The target is thioredoxin from an unclassified member of the Cyanobacteriota.

Target sequence: MSQVIHVDESNFPSVVVESDIPVVLDFYAPWCGPCRRLAPELDKLAVEFAGSVKIVKVNVDENSKLADAYQVRGLPTILFMKDGEVVDQHAGLLSLAQLRSYVLRLQ

Starting minibinder sequence: MSPRERLERLVEELRRRRKRMPWALLMEVVGSDLYYAFLKSYPHAQHVLRDPDASDEEYERADRELRAITREVEDAVEAAQ

This is the structural model for those sequences.
Amino acid sequence: MSQVIHVDESNFPSVVVESDIPVVLDFYAPWCGPCRRLAPELDKLAVEFAGSVKIVKVNVDENSKLADAYQVRGLPTILFMKDGEVVDQHAGLLSLAQLRSYVLRLQ
Amino acid sequence: MSPRERLERLVEELRRRRKRMPWALLMEVVGSDLYYAFLKSYPHAQHVLRDPDASDEEYERADRELRAITREVEDAVEAAQ
């Protein structure tokens, strides 16, 4: 069962902007150490909140227009979105407990 | 009307227009480049409105940029019809 969704500039509007449920959007790059440490926590979050939240990842190396649109400066950058709009954001690593706290506030 | 209020009203008007035409469909009509230029300006305006330290100059700049790109988008939609 697929849990974390990878998007690019072609499907971002339909998957993220027009999502009927809240989105946790992670801007990452393969070379980013903290991003690699965050990945398993996002996997756990995706399982825990399946059907209630979309966990979505964007590779900034391949999606520069998208990263620029959201003014991503450092990695990872995590956006917490509802109704196509950013409600909260965090630059840097987050623990599963912190991620869970952000997601519950989205509800 | 203050610069902040002017920007806020623009953002709300665009949010209302979104309900008549989903923005996912907008990309197909106006093309990727114009769509992502709009997508840059709209979240930026929201960011400025959330910033408690934003200046009137920042509100005015965000307002001008968002209005300009919105006109380009509207012109492209009209041309496609």

All structures here are predicted, and every effect on binding is computed from them rather than measured.

## Step 1: R15F + A24P

Q: The starting binder has no reliable placement on the target, so its contacts are unknown. What happens with R15F in its first helix and A24P in its second?

A: The pair underperforms the start in silico and is dropped. The binder still lacks a dependable position, so contacts cannot explain the result.

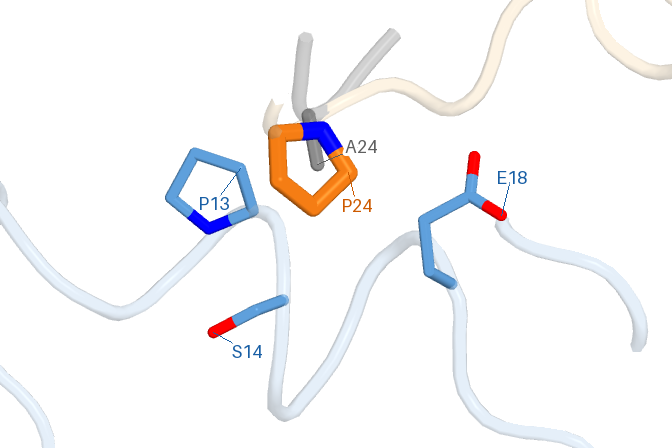
Binder substitution A24P with target P13, S14 and E18, showing the old side chain in gray, the new one in orange and target residues in blue. These views use one predicted model apiece and draw its polar contacts as dashes; the text goes by what most predictions agree on, which may be fewer bonds.

## Step 2: D33Y + L39I

Q: Binder D33 and L39, in the third helix, also have no assignable partners. How does the start respond to tyrosine at 33 and isoleucine at 39?

A: Predicted affinity is lower, and the start remains the running best. The placement stays too uncertain to suggest a cause.

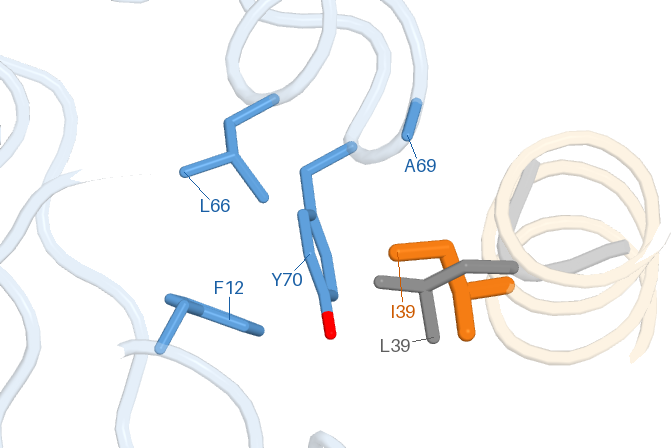
Binder substitution L39I with target F12, L66, A69 and Y70.

## Step 3: W23A

Q: W23 is a bulky aromatic residue in the binder's second helix, with no known contacts so far. What follows from trimming it to alanine?

A: The variant is predicted to bind far more tightly and becomes the running best. It now has a defined position, with A23 resting against target P13 and V17 and its backbone hydrogen bonding to target E18. A methyl group probably fits this small nonpolar patch better than an indole ring does.

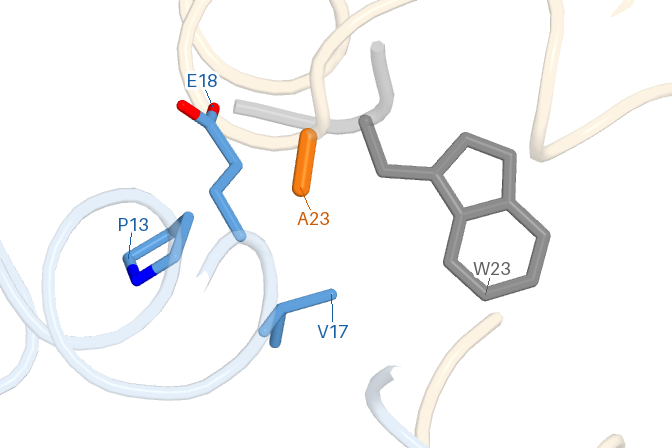
Binder substitution W23A with target P13, V17 and E18.

## Step 4: A24S + Q46L

Q: Binder A24 lies against target S14 and makes a backbone hydrogen bond to target E18. Q46, in the third helix, hydrogen bonds to target E85. What do serine at 24 and leucine at 46 do?

A: They come out ahead in the prediction, and both are carried forward. S24 keeps alanine's contacts and adds a side-chain hydrogen bond to E18, which binder P22 now touches too. L46 packs against E85 in place of the hydrogen bond. The serine hydroxyl is a plausible contributor, but this step cannot divide the credit.

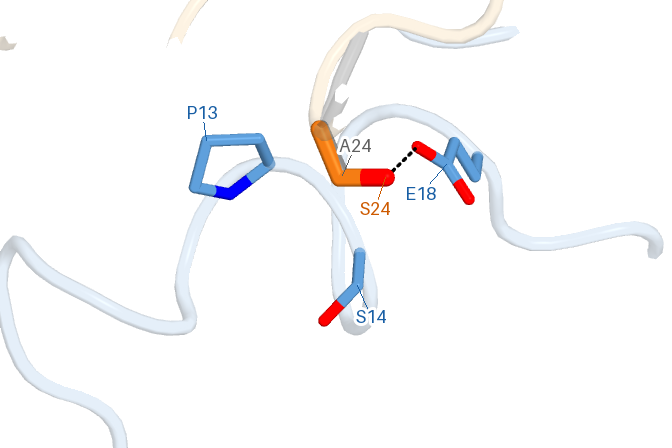
Binder substitution A24S with target P13, S14 and E18.

## Step 5: K40I + R50H

Q: In the binder's third helix, K40 lies along target D68 and A69 and forms a salt bridge with D68, while R50 hydrogen bonds to the backbone of target V86. What if they become isoleucine and histidine?

A: Predicted affinity is much lower, so neither is kept. I40 touches only A69, and H50 has no lasting partner. Binder S32 also loses its hydrogen bond to target K65, and binder L39 its contact with target F12. Isoleucine cannot pair with a carboxylate and histidine has less reach than arginine, so either could be responsible.

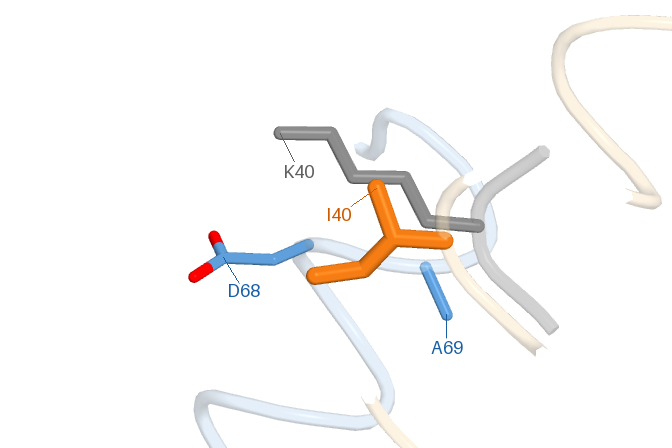
Binder substitution K40I with target D68 and A69.

## Step 6: M27N + Y36F

Q: M27, in the binder's second helix, touches target S10 and P13. Y36, in the third, sits against target E9, K65 and L66 and hydrogen bonds to the E9 backbone. How do asparagine at 27 and phenylalanine at 36 compare?

A: This variant scores far below the running best and is discarded. N27 retains only P13, while F36 loses the hydrogen bond and K65. Binder A23 gains packing with target E18, but binder S32 parts from target K65, and binder L39 from target F12 and A69. Losing the tyrosine hydroxyl, the long nonpolar methionine or both may loosen this region.

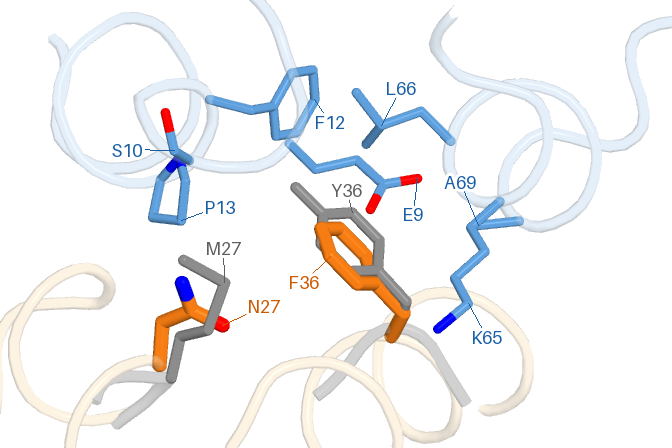
Binder substitutions M27N + Y36F with target E9, S10, F12, P13, K65, L66 and A69.

## Step 7: A23F + Y35F

Q: Binder A23 contacts target P13, V17 and E18, and Y35 in the third helix also leans on P13. What is the effect of phenylalanine at both positions?

A: The design is predicted to bind more weakly, and the running best stands. F23 keeps V17 and the backbone bond to E18 but loses P13, which F35 still touches. Binder Y42 stops packing against target E85. The ring at 23 may fit poorly, although a cost from Y35F cannot be excluded.

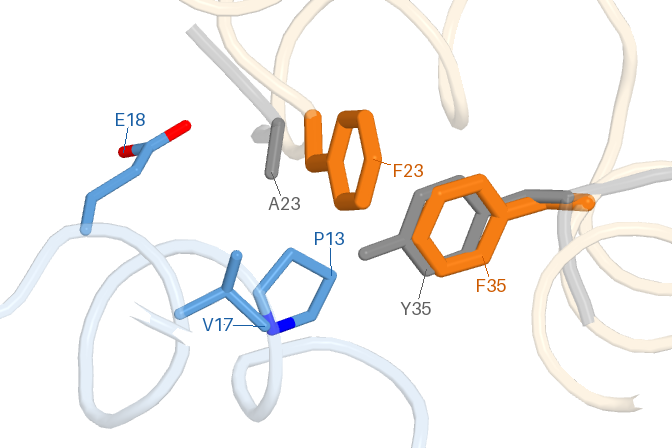
Binder substitutions A23F + Y35F with target P13, V17 and E18.

## Step 8: S24I

Q: Binder S24 touches target S14 and bonds to target E18 through both backbone and hydroxyl. What happens with isoleucine here?

A: It falls far behind in the prediction and is set aside. I24 keeps the backbone bond, loses the side-chain bond and shifts from S14 to target P13. Binder P22 also leaves E18. The site appears to suit a small polar residue, and the branched bulk of isoleucine may add to the cost of losing the hydroxyl.

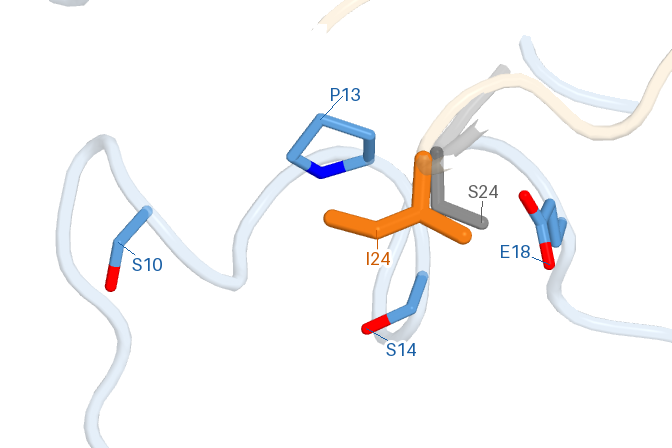
Binder substitution S24I with target S10, P13, S14 and E18.

## Step 9: A23S + Y35F

Q: Binder A23 sits against target P13 and V17, and binder Y35 against P13. How does Y35F fare when paired with serine at 23?

A: The combination underperforms in silico and is not retained. S23 holds V17 and the backbone bond to target E18 but loses P13. F35 stays on P13, and binder P22 loses E18. Since serine is small, position 23 may need nonpolar character as well as compactness, though Y35F again clouds the comparison.

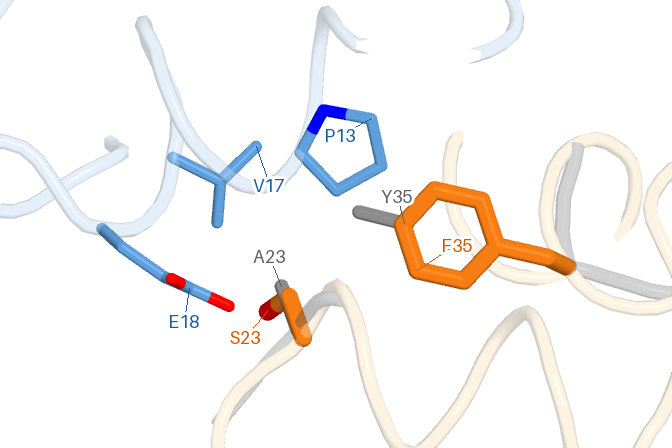
Binder substitutions A23S + Y35F with target P13, V17 and E18.

## Step 10: H44N

Q: H44, in the binder's third helix, only grazes target Q71. What does asparagine do in its place?

A: Predicted affinity is about the same, and H44 stays. N44 does hydrogen bond to Q71, but a surface bond like this may merely replace similar bonds to water.

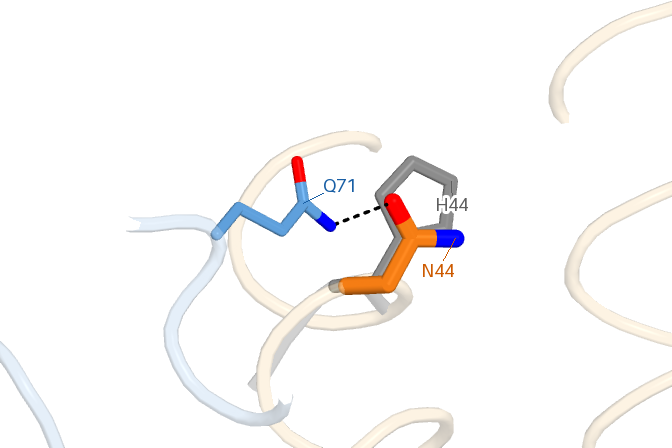
Binder substitution H44N with target Q71.

## Step 11: R50K

Q: Binder R50 donates a hydrogen bond to the backbone of target V86. How does lysine compare?

A: The two are roughly level in the prediction, so the running best keeps arginine. K50 makes the same bond, suggesting that either long, positively charged side chain can reach a backbone that histidine does not engage.

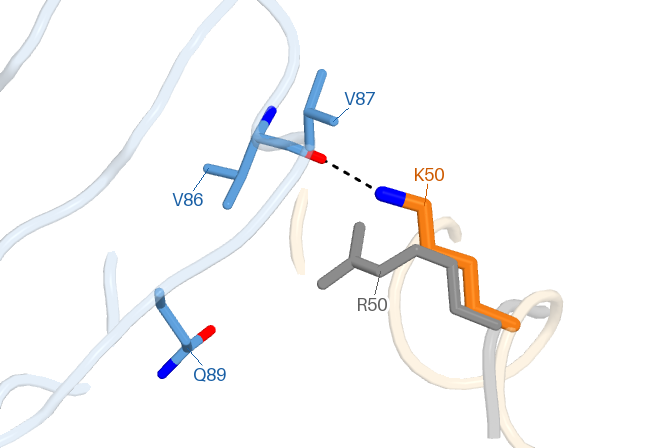
Binder substitution R50K with target V86, V87 and Q89.

## Step 12: P43V + H47Q

Q: Within the binder's third helix, P43 rests on target Y70 and H47 makes only glancing contact with target Q89. What comes of valine at 43 and glutamine at 47?

A: Predicted affinity is much higher, and this becomes the running best. V43 stays against Y70, and Q47 hydrogen bonds to target Q71. Packing is lost between binder R15 and target E85, and between binder L39 and target F12. Replacing proline may steady the helix, and the new bond may help anchor it, but neither substitution is tested alone.

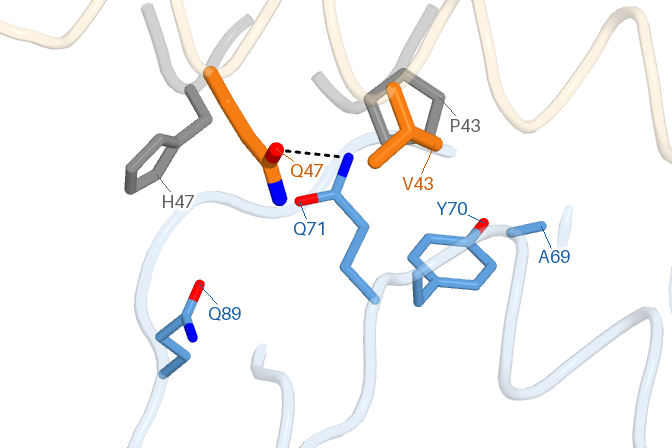
Binder substitutions P43V + H47Q with target A69, Y70, Q71 and Q89.

## Step 13: A23W + L46Q

Q: Binder A23 packs against target P13 and V17, and binder L46 against target E85. What if both return to their starting identities?

A: The variant scores below the running best, so A23 and L46 remain. W23 keeps V17 and the backbone bond to target E18 but misses P13, and Q46 hydrogen bonds to E85 again. Binder R18 and S24 gain contacts with V17 and P13, respectively. Tryptophan evidently allows a defined placement in this background, yet it may still fit less well than alanine. L46Q could share the cost.

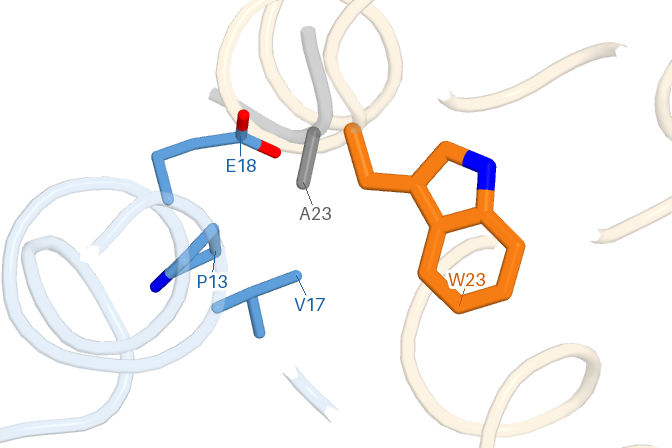
Binder substitution A23W with target P13, V17 and E18.

## Step 14: Y42F + L46M

Q: Y42 and L46, in the binder's third helix, both lie against target E85, and Y42 also hydrogen bonds to it. What changes with phenylalanine at 42 and methionine at 46?

A: The pair performs about equally in silico and is not adopted. F42 loses the bond and only brushes E85, while M46 maintains packing and binder R15 regains it. The tyrosine's bond may be dispensable, or the other changes may offset its loss.

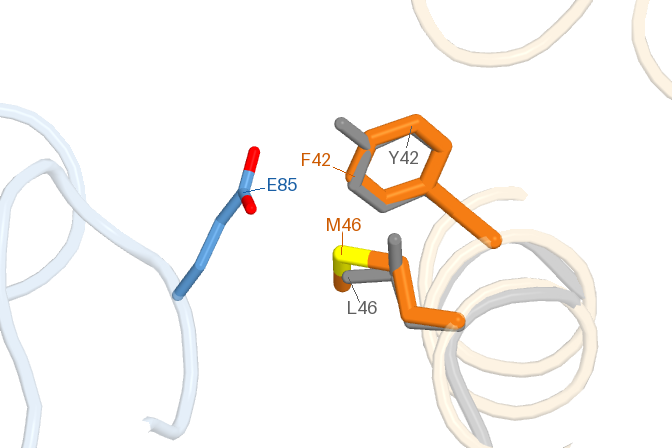
Binder substitutions Y42F + L46M with target E85.

## Step 15: A23K

Q: Binder A23 touches target P13 and V17, with its backbone bonded to the acidic target E18. What does a positively charged lysine do here?

A: The lysine variant is predicted to bind more weakly, and alanine stays. K23 lies along V17 and E18 and keeps the backbone bond, but it forms no salt bridge and loses P13. Binder R18 gains a hydrogen bond to the V17 backbone. Every replacement for A23 gives up P13, and this lone substitution supports the inference that alanine's fit there matters.

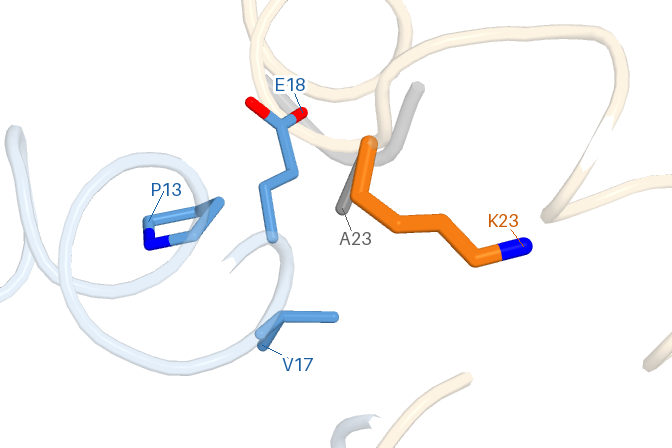
Binder substitution A23K with target P13, V17 and E18.

## Step 16: D33I + Y36R

Q: Binder D33 forms a salt bridge with target K65. Binder Y36 packs against target E9, K65 and L66 and bonds to the E9 backbone. What results from isoleucine at 33 and arginine at 36?

A: The variant comes out far behind in the prediction and is dropped. It can no longer be placed reliably, so its contacts are unknown. Removing a negative charge and adding a positive one near K65 may be unfavorable, as may losing the aromatic ring.

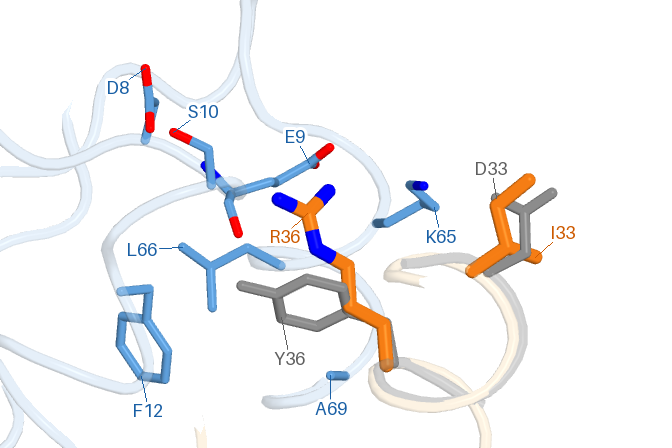
Binder substitutions D33I + Y36R, laid onto the earlier design's pose, with target D8, E9, S10, F12, K65, L66 and A69.

## The overall best design

The design from step 12 is the overall best, with much higher predicted affinity than the start and a confidently modelled interface. It carries W23A + A24S + P43V + Q46L + H47Q.

Final sequence: MSPRERLERLVEELRRRRKRMPASLLMEVVGSDLYYAFLKSYVHALQVLRDPDASDEEYERADRELRAITREVEDAVEAAQ

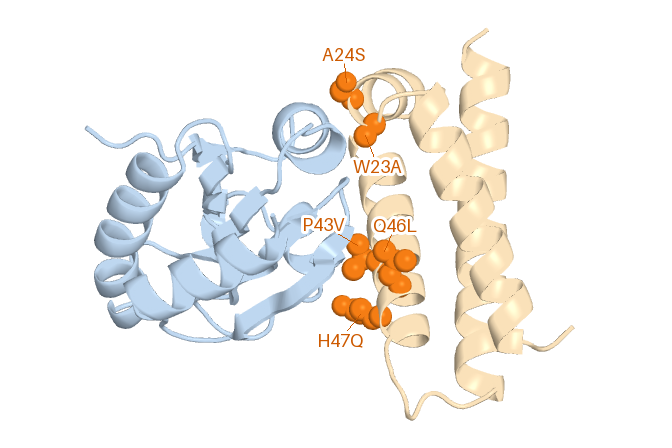
The whole final complex, with the target in pale blue, the binder in pale orange and side chains that differ from the start as orange spheres.

## What this target wants from a binder

Against target P13, S14, V17 and E18, the predictions favor small binder side chains: nonpolar alanine at 23 and hydrogen-bonding serine at 24. This is the firmest lesson, because single substitutions test both positions. Bulky or charged residues at 23 and isoleucine at 24 are best avoided.

Around target E9, S10 and K65 to Q71, the predictions favor binder M27 for packing, Y36 for its ring and hydroxyl, and D33 and K40 to complement target K65 and D68. They also favor valine over proline at binder 43, facing target Y70, together with glutamine at 47, facing target Q71. These preferences come from paired substitutions, so individual contributions remain uncertain, but the pairs that remove those salt bridges or the Y36 hydrogen bond bring large predicted losses.

Along target E85 to V87, the predictions allow more freedom. Binder position 50 accepts arginine or lysine as a long hydrogen-bond donor, and Y42F + L46M is tolerated. An extra hydrogen bond alone, as with H44N, is not enough to expect tighter binding.